The target is a bacterial cytidine deaminase, an enzyme that converts cytidine to uridine. The site joins one face of its N-terminal helix to nearby strands and charged loops.

Target sequence: MEDIISRIFSHAEAALQRSIAPYSGVRVGAALLSGDGRIFSGCNVENPSLMLSECAEKVAILKAISEGVDNIAAILIVSNRDDYCYPCGACRQIIFEFAKDADIYIVGRKGIKKYAIAELLPLAFRK

Starting antibody Fv: VH: EVKLVESGGGLVKPGGSLKLSCAASGFVFRVSEMSWIRQTPEKRLEWVATILVFLGDIYYPDSVKGRFTISKDNARNTLYLQMSSLRSGDTALYYCTRTDADLYGLAVWGQGTTVTVSS VL: DVLMTQTPLSLPVSLGDQASISCRSSQSLKEYEGHIQLEWYLQKPGQSPKLLIYKVSNRASGVPDRFSGSGSGTDFTLKISRVEAEDLGVYYCFQDDDNTYTFGSGTKLEIK

All structures here are predicted, and the outcomes are computed from them rather than measured. Antibody residues are marked HC (heavy chain) or LC (light chain) and numbered sequentially along each chain; unmarked residues belong to the target.

## Design 1

HC F54, in CDR-H2, rests against hydrophobic F9, V78 and V107. True or false: HC F54→Y would boost predicted affinity.

False; predicted affinity stays about level, and the starting design stands. Tyrosine keeps those contacts, reaches E13 and hydrogen-bonds to the S79 backbone. Light-chain contacts also shift, perhaps offsetting any benefit.

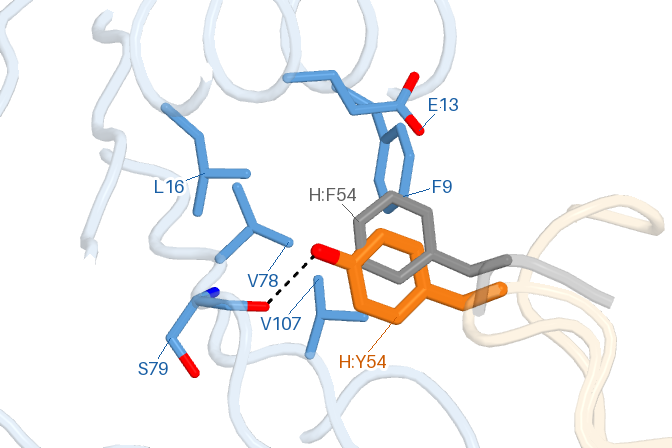
HC F54→Y near F9, V78, S79 and V107, with the old side chain gray, the new one orange and target residues blue. Dashes in these pictures mark polar contacts in a single prediction; the discussion ignores those that don't recur across predictions.

## Design 2

In CDR-L3, LC D96 forms salt bridges with R109 and K110, while LC Y101 only grazes K110. Should we expect LC D96→Y + LC Y101→A to boost binding?

No, expect a steep decline, with no reliable pose. Losing an acid beside this basic loop is a plausible cause, though neither substitution is tested alone.

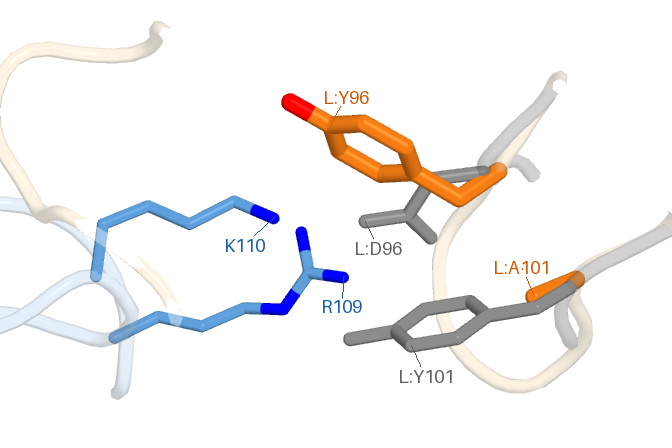
LC D96→Y + LC Y101→A, overlaid on the earlier pose beside R109 and K110.

## Design 3

HC E33, in CDR-H1, makes a salt bridge with K110. What is the net effect of HC E33→Y on predicted binding?

A large predicted loss, leaving the antibody's placement uncertain. Tyrosine removes the complementary charge and adds bulk where the fit is probably tight.

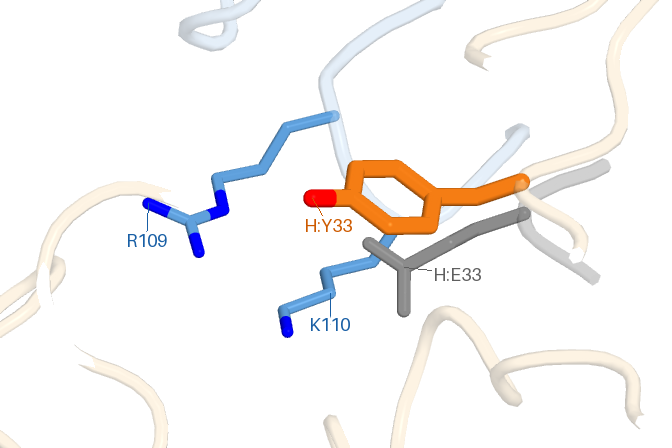
HC E33→Y beside R109 and K110.

## Design 4

HC Y104, in CDR-H3, lies against K110 and K113, hydrogen-bonding to the latter. True or false: HC Y104→P would raise modelled affinity.

False; modelled affinity falls sharply, and no convincing complex emerges. Proline restricts the backbone and lacks an amide hydrogen, so it may distort the loop.

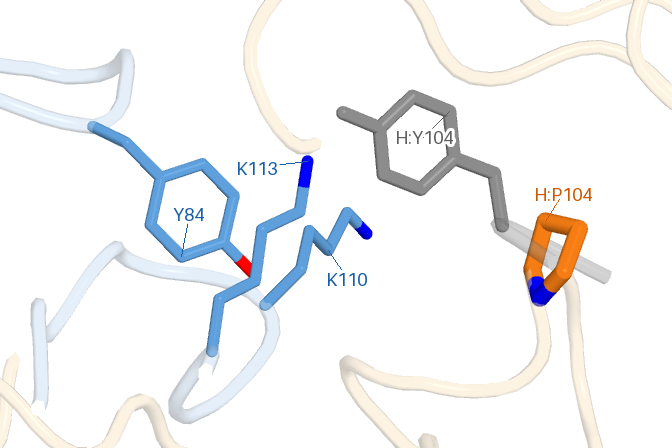
HC Y104→P with Y84, K110 and K113.

## Design 5

HC L52, in CDR-H2, leans on R109. Should we expect HC L52→I to boost binding?

Yes, a boost is predicted, making this the best design so far. Isoleucine still meets R109, while HC F54 gains contact with G108 and LC N99 loses its packing against R109. Branching nearer the backbone may seat CDR-H2 better.

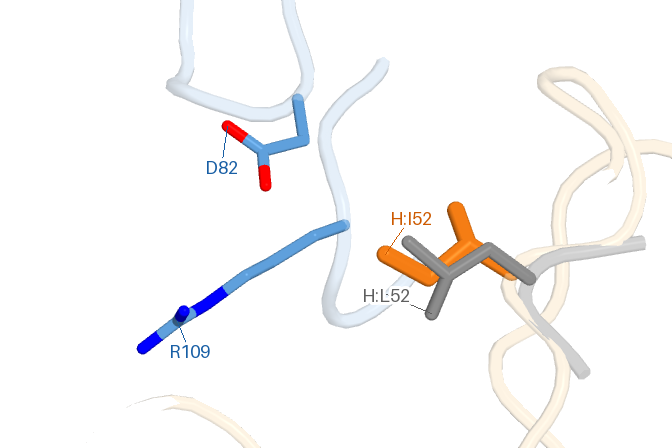
HC L52→I beside D82 and R109.

## Design 6

HC Y104 offers its ring to K110 and K113 and a hydrogen bond to K113. What is the net effect on predicted binding when the best design so far receives HC Y104→L?

Essentially none is predicted, so tyrosine stays. Leucine touches K110 but gives up K113, suggesting that the K113 contacts are dispensable and that proline's problem lies in the backbone.

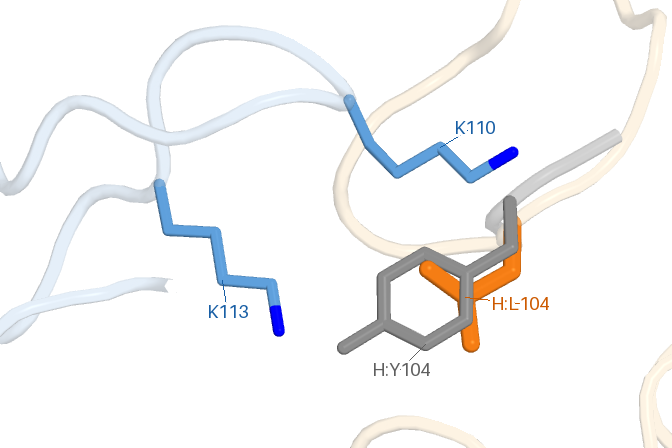
HC Y104→L with K110 and K113.

## Design 7

HC V31, in CDR-H1, nestles among F9, V107 and I112. True or false: HC V31→L would increase computed affinity.

False; computed affinity drops steeply, with no dependable pose. Leucine is also hydrophobic, but it is longer and probably overfills this space.

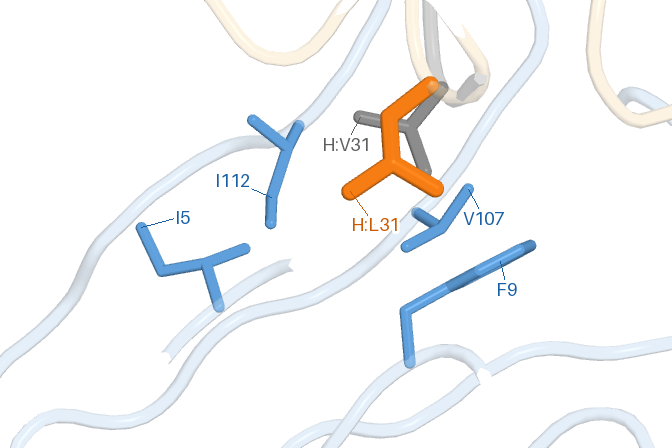
HC V31→L, overlaid on the earlier pose among I5, F9, V107 and I112.

## Design 8

HC A101, in CDR-H3, touches G111 and I112; LC Y32, in CDR-L1, touches R109 and K110. Should we expect HC A101→G + LC Y32→F to boost binding?

No, expect a decline. Glycine trades its packing for a backbone hydrogen bond with K110, phenylalanine adds contacts with D83 and Y84, and HC R30 loses a hydrogen bond to S10. A looser CDR-H3 might be responsible, but the effects cannot be separated.

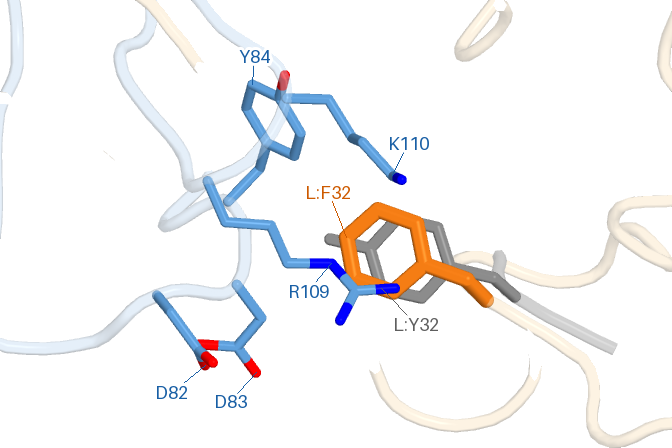
LC Y32→F with D83, Y84, R109 and K110.

## Design 9

HC S32, in CDR-H1, only brushes G111. What does HC S32→R do to predicted binding overall?

It brings a large predicted loss, and the antibody cannot be placed reliably. This position may have room only for a small residue, and nearby R109 and K110 could also repel arginine.

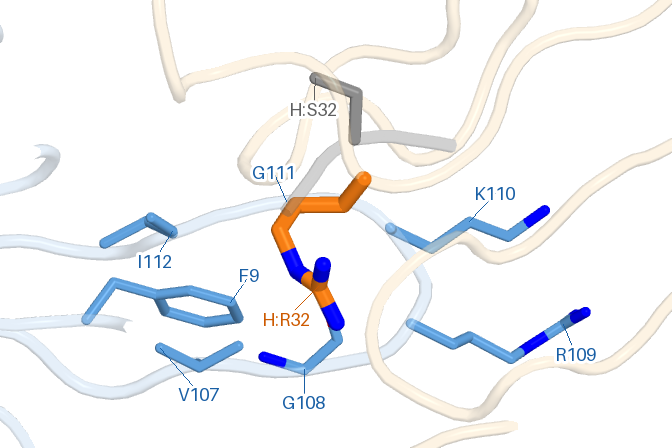
HC S32→R near F9 and the stretch from V107 to I112.

## Design 10

HC V28, in CDR-H1, meets E2, I5 and S6 on the helix; HC F54 contacts F9, V78, V107 and G108. True or false: HC V28→F + HC F54→Y would boost predicted affinity.

True, predicted affinity rises, and both substitutions are carried forward. HC F28 covers I5, S6 and F9, while HC Y54 leaves F9 and hydrogen-bonds to the R81 backbone. Design 1 hints that the larger ring on the helix matters more, but the background differs and the pair may cooperate.

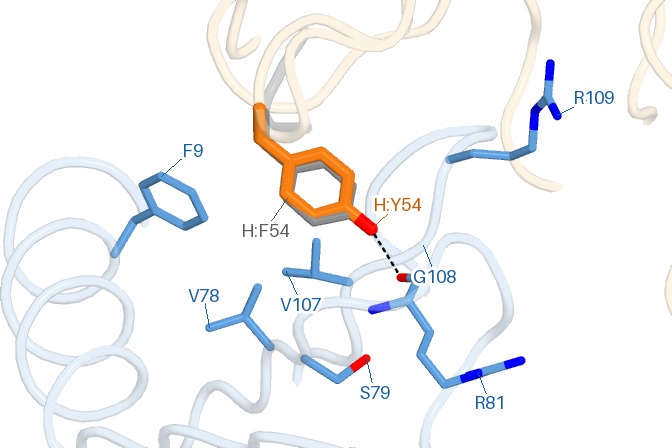
HC F54→Y with F9, V78, R81, V107 and G108.

## Design 11

LC E33, in CDR-L1, sits near the similarly charged D83, touches Y84 and hydrogen-bonds to its backbone. Should we expect LC E33→Y to strengthen binding?

No, expect a large decline. Tyrosine contacts and hydrogen-bonds to D83 but abandons Y84. HC Y104 also loses K113, and LC Y32 its bond to the D82 backbone. Accommodating the ring apparently costs more than relieving the repulsion gains.

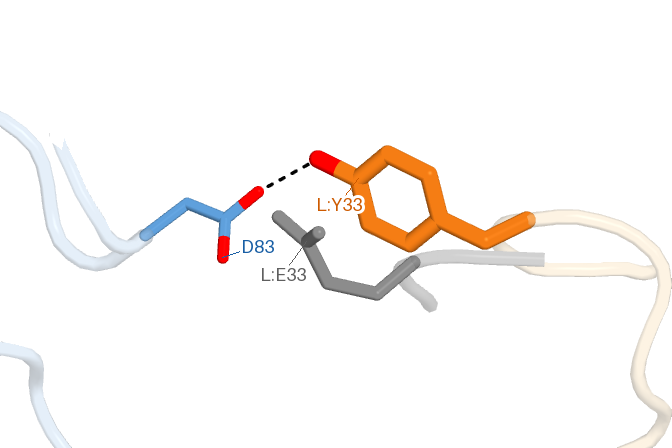
LC E33→Y beside D83, with the old binder overlaid on the new pose.

## Design 12

HC R30, in CDR-H1, rests on F9 and hydrogen-bonds to S10; HC Y54 contacts V78, V107, G108 and the R81 backbone. What is the net effect of HC R30→W + HC Y54→E on modelled binding?

A heavy modelled loss, without a trustworthy pose. Burying glutamate among valines is probably costly, and tryptophan may crowd the helix; either could be responsible.

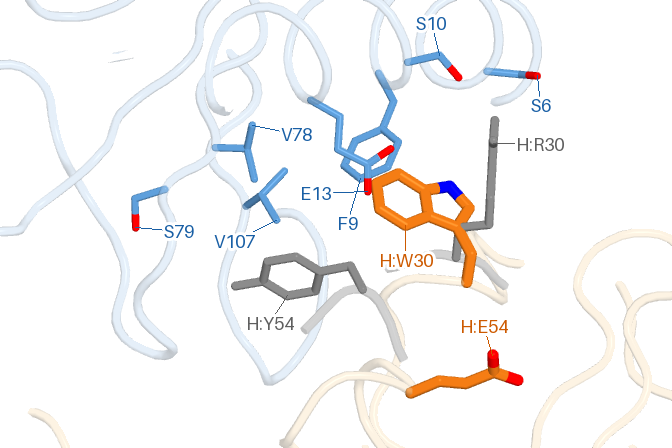
HC R30→W + HC Y54→E, overlaid on the earlier pose near F9, S10, V78 and V107.

## Design 13

HC T99, in CDR-H3, touches K110, while LC D98, in CDR-L3, has no consistent partner. True or false: HC T99→E + LC D98→G would raise predicted affinity.

True, predicted affinity goes up, and the pair is kept. Glutamate adds a salt bridge to K110, and the glycine backbone hydrogen-bonds to R109, which loses its bond to LC N99. Better charge pairing and a more adaptable loop may both contribute.

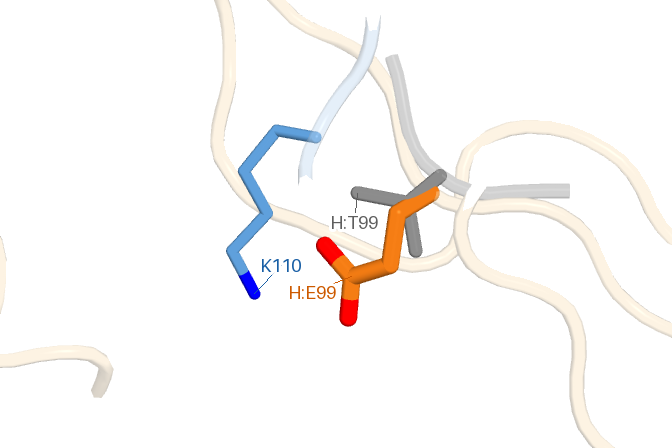
HC T99→E beside K110.

## Design 14

HC S32 now just skims R109, and LC E33 still holds Y84, close to D83. Should we expect HC S32→N + LC E33→Y to boost binding?

No, expect a severe decline, with no clear docking arrangement. LC E33→Y is damaging alone in design 11 and may suffice here, so asparagine's own effect is unknown.

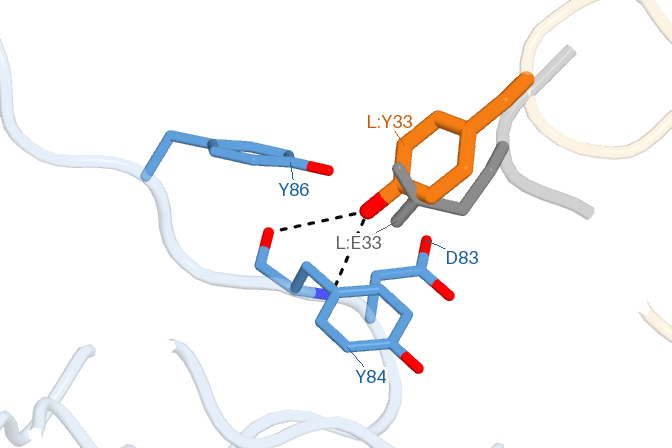
LC E33→Y with D83, Y84 and Y86.

## Design 15

HC E33 now forms salt bridges with R109 and K110 and a backbone hydrogen bond with R109; HC L55, in CDR-H2, touches N80 and D82. What is the net effect of HC E33→D + HC L55→H on predicted binding?

A large predicted loss, with the pose unresolved. Aspartate keeps the charge but may be too short to reach its partners, although histidine could equally be at fault.

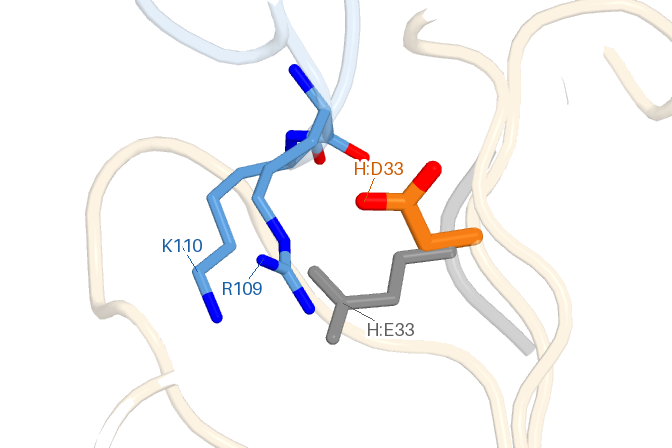
HC E33→D, overlaid on the earlier pose beside R109 and K110.

## The resulting antibody

Design 13 is the overall best, predicted to bind far better than the start. It carries HC V28→F + HC L52→I + HC F54→Y + HC T99→E + LC D98→G.

Final sequence: VH: EVKLVESGGGLVKPGGSLKLSCAASGFFFRVSEMSWIRQTPEKRLEWVATIIVYLGDIYYPDSVKGRFTISKDNARNTLYLQMSSLRSGDTALYYCTREDADLYGLAVWGQGTTVTVSS VL: DVLMTQTPLSLPVSLGDQASISCRSSQSLKEYEGHIQLEWYLQKPGQSPKLLIYKVSNRASGVPDRFSGSGSGTDFTLKISRVEAEDLGVYYCFQDDGNTYTFGSGTKLEIK

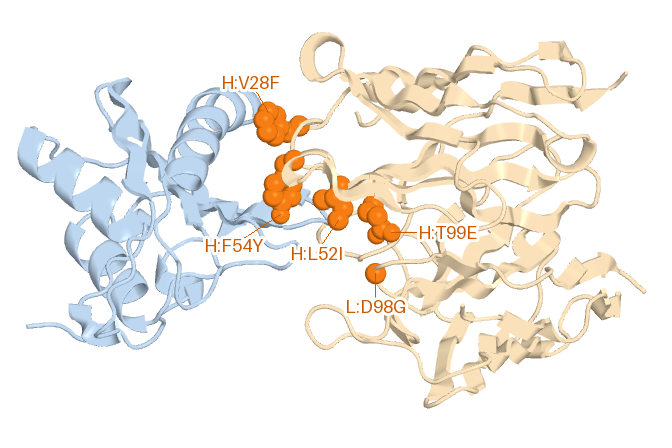
The whole final complex, with the target pale blue, the binder pale orange and side chains changed from the start as orange spheres.

The predictions favor acids around the target's basic loop: HC E33, HC E99 and LC D96 pair with K110, while R109 meets HC E33, the branched HC I52 and the LC G98 backbone. On the hydrophobic surface of I5, F9, V78, V107 and I112, they favor aromatic rings at HC 28 and HC 54 and a compact valine at HC 31. HC 104 accepts tyrosine or leucine.

They argue against leucine at HC 31, arginine at HC 32, proline at HC 104, and tyrosine at HC 33 or LC 33. Paired substitutions suggest, less firmly, avoiding a charge at HC 54, a shorter acid at HC 33 or removal of the acid at LC 96.